# Fitting a minibinder to the side of a flavodoxin family protein

The surface this binder covers has a stretch of β-strand running through it, flanked by helices and loops that mix charged and hydrophobic side chains. It belongs to a flavodoxin family protein from a Desulfobulbus species, and the binder is a helical miniprotein of 63 residues. All structures and outcomes here are model predictions, and none has been checked in an experiment.

Target sequence: MKVLGLHASPRPKGNSTQLLNALLDEAERLGATVSSYTLNTLRLKGCQACYSCRQPGKEKQCAVKDDMQPILAEVFAADAVVLASPVYMWQLTAQARLFTDRLMPVLKPDYSSWLTGQRMLTLYTQGQPDPDRYASYFTYVNDMFAFLGFRTLEPLVFGNLRGVSDVQQQPQHFDRVRQAAAELVRNG

Starting binder: MPPSDPFEVIATGDPELILAALREAEAAGDESDEARDARDRYRNLLLSGGLRSQQKEIARRLQ

Modelled complex:
């Protein structure tokens, strides 16, 4: 079983970073092959609207030559993808949006999907205490992943995390992400 | 066929191919802007992601 984790925080020790690391470490401990990338340190552009991935002979490929290329290959190879982002300005970080912006190649030219049921788990950290405050946005993001052909899972949402490392005061959050990792590996 | 274009090496996503390409580029000593950029891209990708079981060892090999 292969798990791909994507860190979308700009903070190397941020709350979402720590929670995703705990999730991925547990998945690996349970026997998954785990890859991860820190999006903030990669050379990523948004979609350049070139339409190359819509053309015959260019299936599953993006023409933009940057660090998205190995990530896109790993999306196709993974059994599960975990995207972890703080909520900035009510939404995914710009780093996460660069990743999602470049996923058009998972669609065939007729907009059906090349994906074969890869699971998508989103993990959010937010300063707002109420985990439902942004729920319509989280649903909208999952709808987009479902359109792309992912099997979407219930988002993990962790509220009342404002400063870096605030999650260290919340050991139950680490238990929750380790349980999510066990569910990914057991059901894979 | 091993790719000679740095971007094609990076696109493989294979850390051993990327590291080998980095070592060859370092030994070549090419100081052009393109060669420096390619070495920086290899190093940055190796440090920014890949298999978690390999990340500590790759970081050690890059020191």

Each candidate is made from the running best and compared with it. Mutations are always in the binder.

## 1. Positions 41 and 50

The first candidate changes R to M at position 41 and G to M at position 50. In helix 3, R41 lies against the target's R43 despite their like charges. Loop residue G50 makes a backbone hydrogen bond with the target's S36.

Predicted affinity falls sharply, and the model cannot place the binder with confidence. A side chain at 50 may disturb the backbone pairing, but either mutation could be responsible.

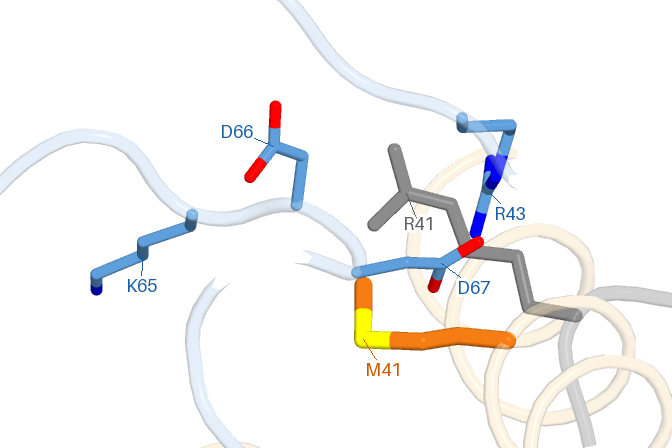
R to M at position 41 near target R43, K65, D66 and D67, with the old side chain gray, the new one orange and the target's residues blue. Throughout, dashed lines are the polar contacts of just the one model drawn; only those that persist from model to model count as bonds in the text.

## 2. Positions 7 and 45

Next come F to G at position 7 and L to T at position 45. F7, in helix 1, rests on the target's K65 and Q69, while L45, in helix 3, sits against its Y37 and P70.

This is a poorer predicted binder. G7 only grazes K65 and T45 only grazes L42 and D67, though the binder's A11 now meets Q69. Shrinking both side chains probably costs packing, in shares we cannot separate.

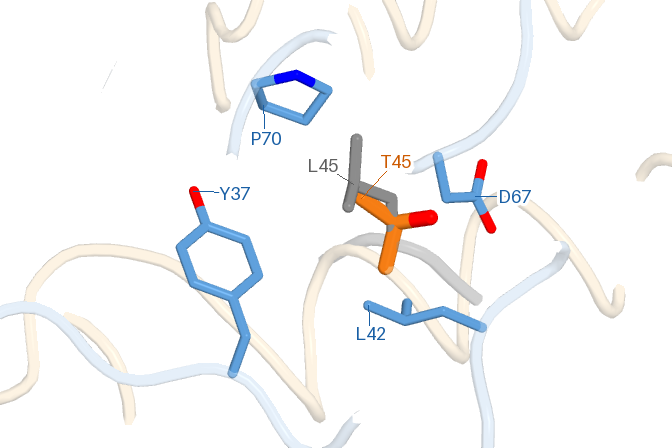
L to T at position 45, with target Y37, L42, D67 and P70.

## 3. Position 52

The mutation is R to N at position 52, in helix 4. R52 forms a salt bridge with the target's D25, hydrogen-bonds to N21 and S36, lies across L24, V34 and S36, and pairs its backbone with V34.

By the model, the candidate is far less likely to bind, and no reliable pose emerges. Short, neutral asparagine presumably cannot both cover the hydrophobic patch and reach the acid beyond it.

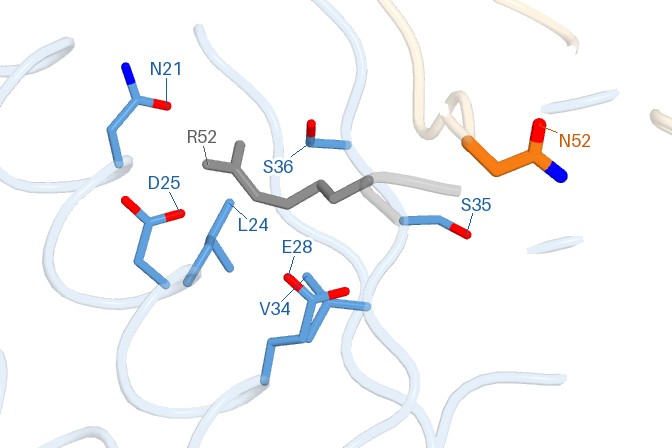
R to N at position 52, overlaid on the earlier design's pose, with target N21, L24, D25, E28, V34, S35 and S36.

## 4. Position 45

This candidate changes L to E at position 45, replacing the leucine that rests on the target's Y37 and P70.

It is expected to be a much weaker binder, with no dependable placement. A carboxylate is probably costly in this largely hydrophobic spot, especially with the target's D67 nearby.

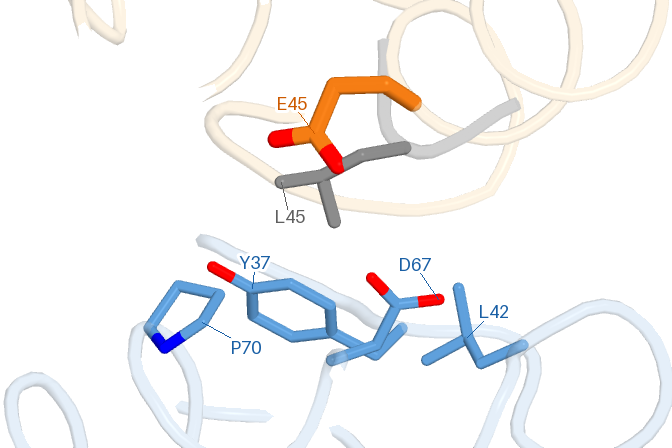
L to E at position 45, with target Y37, L42, D67 and P70.

## 5. Position 51

Here the mutation is L to T at position 51. This loop leucine only brushes the target strand at T33, V34 and S35.

Predicted affinity drops steeply, and the pose becomes uncertain. Such light contacts do not explain the loss; perhaps threonine changes the loop's shape.

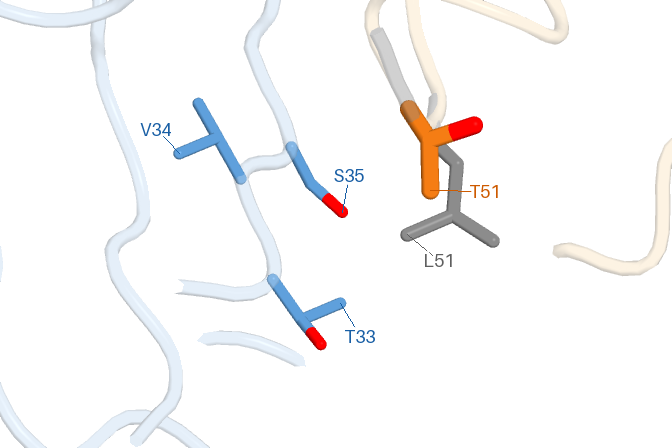
L to T at position 51, with target T33, V34 and S35.

## 6. Position 55

Helix 4 takes Q to Y at position 55, where the glutamine hydrogen-bonds to the target's S36.

The result is a far poorer predicted binder that the model cannot dock convincingly. A rigid ring may fit badly where a flexible amide meets the strand.

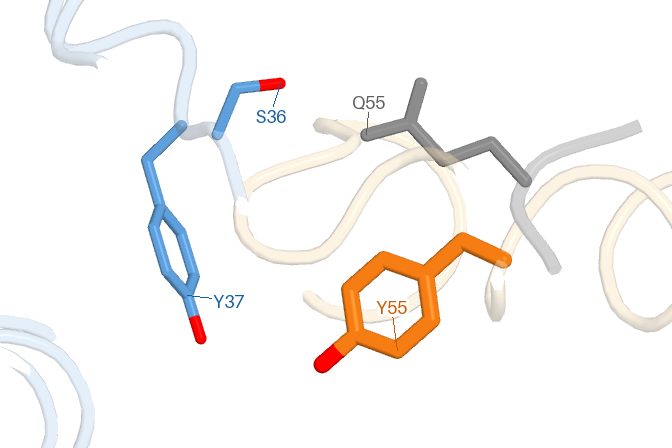
Q to Y at position 55, overlaid on the earlier design's pose, with target S36 and Y37.

## 7. Positions 7 and 10

Helix 1 receives F to D at position 7 and I to V at position 10. F7 lies on the target's K65 and Q69, and I10 makes glancing contact with its D67 and P70.

Predicted affinity rises, and this becomes the running best. D7 stays against K65 and V10 settles onto D67 and P70, while the binder's N44 loses its hydrogen bond to the target's T41 backbone. Aspartate may suit the nearby lysine, although no salt bridge appears, or valine may let the helix seat better. Neither mutation can take the credit alone.

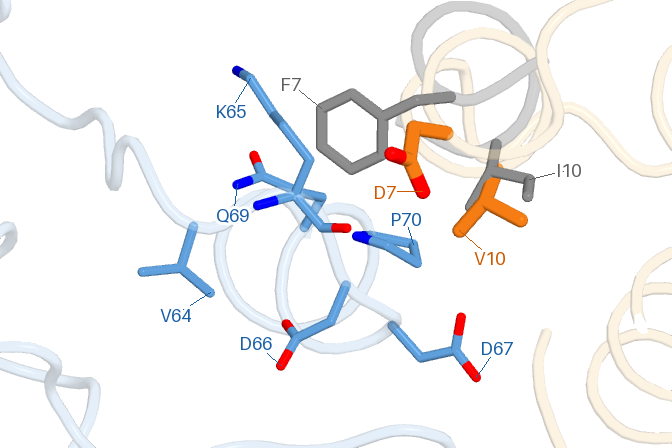
F to D at position 7 and I to V at position 10, with target V64, K65, D66, D67, Q69 and P70.

## 8. Position 51

The next mutation is L to E at position 51, where leucine skims the target's T33, V34 and S35.

Predicted affinity is essentially unchanged, so the running best keeps L51. E51 lies against T33, but the binder's R52 loses hydrogen bonds to N21 and S36, and its S53 loses one to E28. The gain and losses may offset each other.

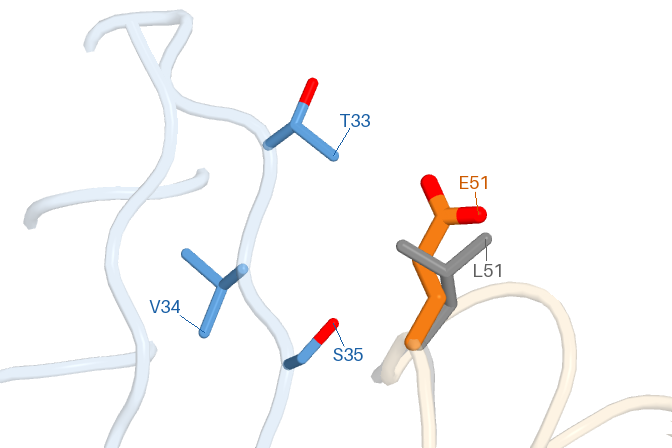
L to E at position 51, with target T33, V34 and S35.

## 9. Positions 37 and 55

This candidate pairs D to N at position 37 with Q to W at position 55. D37, in helix 3, forms a salt bridge with the target's R43, and Q55 now only just reaches its S36.

Binding is much less likely by the model, which finds no trustworthy pose. Asparagine removes the charge facing R43, and tryptophan puts another ring at 55. Either could account for the result.

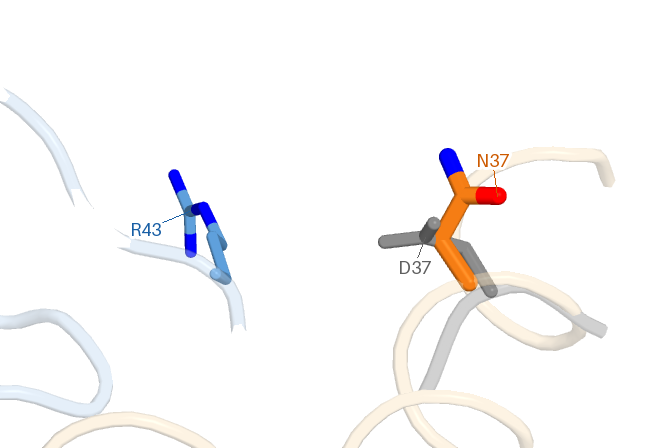
D to N at position 37, with target R43.

## 10. Positions 11 and 55

The mutations are A to Q at position 11 and Q to E at position 55. A11, in helix 1, touches the target's Q69, while Q55 grazes its S36.

Predicted affinity falls a long way. Q11 still meets Q69 and the binder's S48 gains contact with L42, but E55 has no lasting partner. Glutamate cannot donate a hydrogen bond as glutamine can, which may matter, though the added bulk at 11 could too.

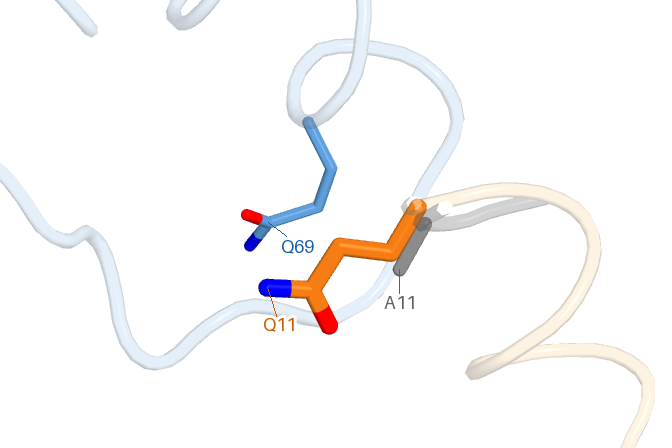
A to Q at position 11, with target Q69.

## 11. Position 45

Now comes L to A at position 45, whose leucine leans on the target's Y37 in the running best.

The candidate is expected to bind much more weakly. A45 makes no consistent contact, and the binder loses the D37 salt bridge to R43, along with D7 on K65 and V10 on P70. Helix 4 gains contacts, including a salt bridge from K56 to the target's D25. The binder seems to tip toward that end without the leucine's support.

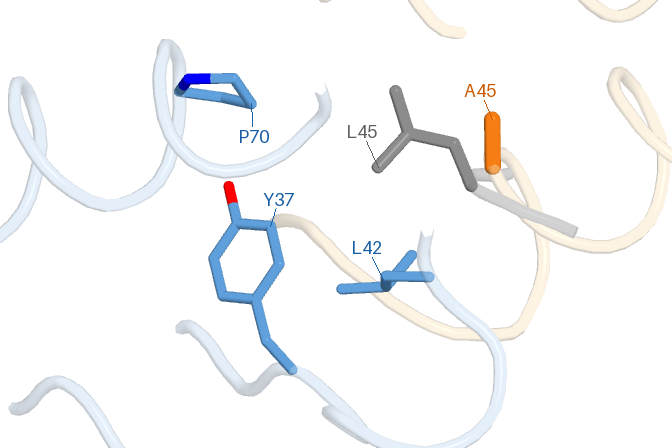
L to A at position 45, with target Y37, L42 and P70.

## 12. Position 48

This mutation is S to H at position 48, in helix 3. S48 pairs its backbone with the target's T38 and hydrogen-bonds to T41.

The candidate is a better predicted binder and takes over as the running best. H48 keeps the backbone bond and lays its ring against T38 and T41. The binder's N44 and Q55 hydrogen-bond to the backbones of T41 and S36 respectively, while bonds from R52 to S36 and from S53 to E28 disappear. The broader side chain probably steadies the middle of the interface.

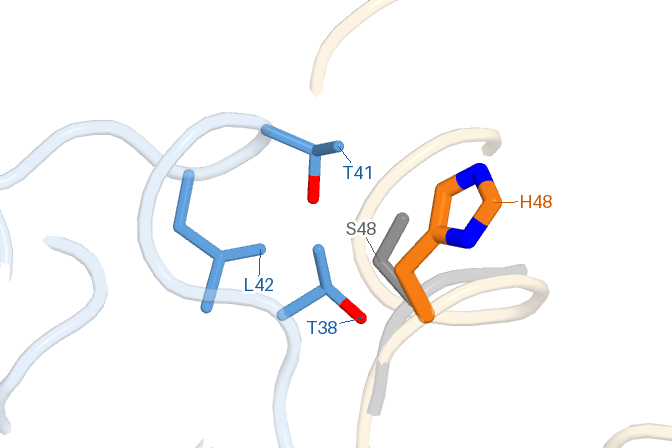
S to H at position 48, with target T38, T41 and L42.

## 13. Positions 37 and 44

Helix 3 takes D to E at position 37 and N to F at position 44. D37 pairs with the target's R43, and N44 sits against its T41, hydrogen-bonding to the backbone.

A large drop in predicted affinity follows. E37 keeps the salt bridge, whereas F44 loses the hydrogen bond and hardly reaches T41 or L42. That makes phenylalanine the likelier cause, though it is not tested alone.

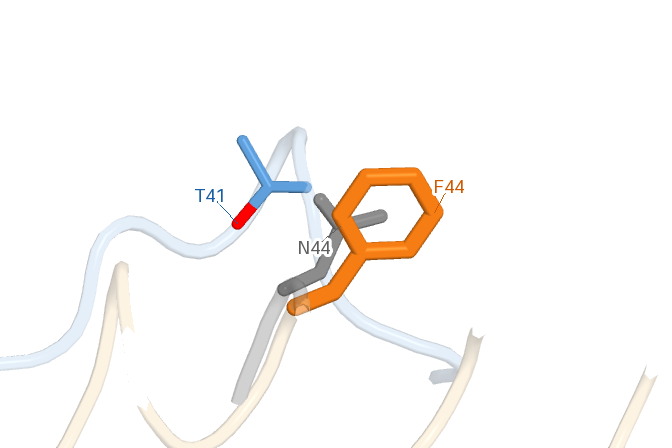
N to F at position 44, with target T41.

## 14. Position 51

L to E at position 51 returns, now with H48 in place. The leucine still only brushes the target's T33, V34 and S35.

This candidate is far less likely to bind, by the model, and has no well-defined pose. The same mutation makes little difference alongside S48, so H48 may leave the loop less freedom to adjust. The contacts do not settle it.

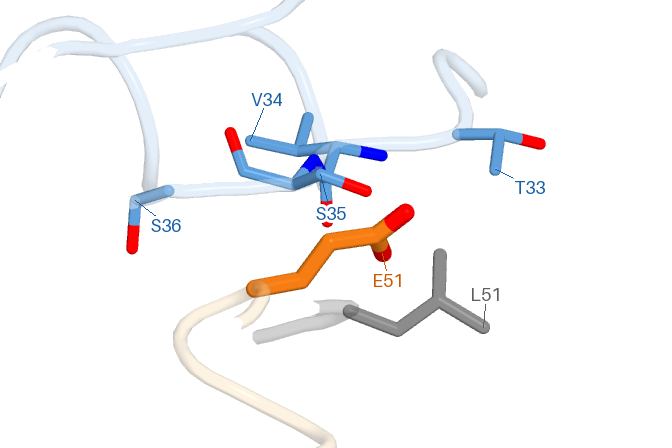
L to E at position 51, overlaid on the earlier design's pose, with target T33, V34, S35 and S36.

## 15. Position 45

L to A at position 45 is also tried with H48 present. Here the leucine contacts the target's Y37, L42 and P70.

Predicted affinity rises, giving a new running best. A45 lightly touches L42 and D67. The binder's V10 trades P70 for D66, its A11 reaches K65, and its R41 comes close to the like-charged R43. Only H48 distinguishes this from candidate 11, so histidine may supply the support leucine once gave, letting a smaller residue ease the fit.

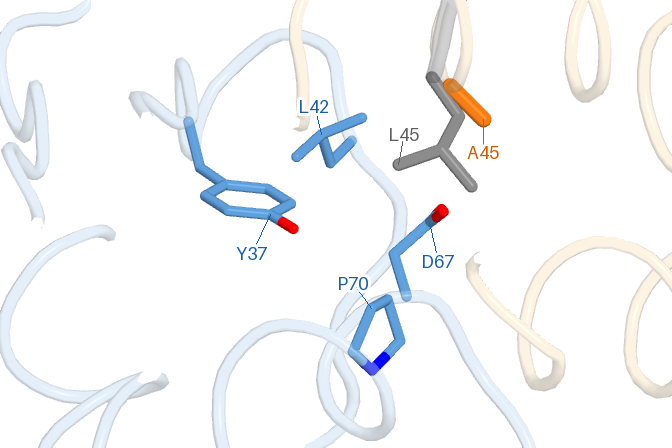
L to A at position 45, with target Y37, L42, D67 and P70.

## What this target wants

Candidate 15 is the best overall. It carries D7, V10, A45 and H48, has a confidently modelled interface, and is expected to bind far more strongly than the starting design.

Final binder: MPPSDPDEVVATGDPELILAALREAEAAGDESDEARDARDRYRNALLHGGLRSQQKEIARRLQ

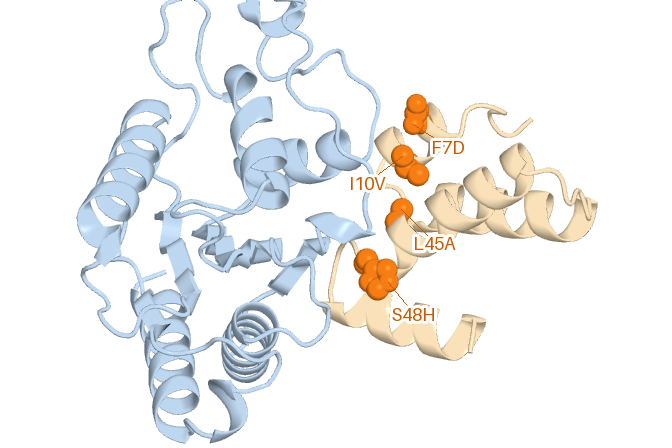
The final complex, with the target pale blue, the binder pale orange and the side chains that differ from the start as orange spheres.

The predictions favor backbone pairing along the target strand, from binder positions 48, 50 and 52 to T38, S36 and V34. Position 52 wants a long, positive side chain that crosses L24 and V34 to reach D25 and E28, the latter also paired with the binder's K56. Histidine is preferred over serine at 48, against the target's T41.

The best model also keeps glycine at 50, amides at 44 and 55 for hydrogen bonds to the target backbone, an acid at 37 facing R43, and arginine at 41 paired with D67. In helix 1, D7, V10 and A11 cover the target's K65 to Q69. Most of these choices are tested only in combination.

The predictions argue against asparagine at 52, rings at 55, glutamate at 45 and polar replacements for leucine at 51. They favor alanine at 45 only once histidine occupies 48, so a mutation is worth judging afresh whenever a neighbor changes.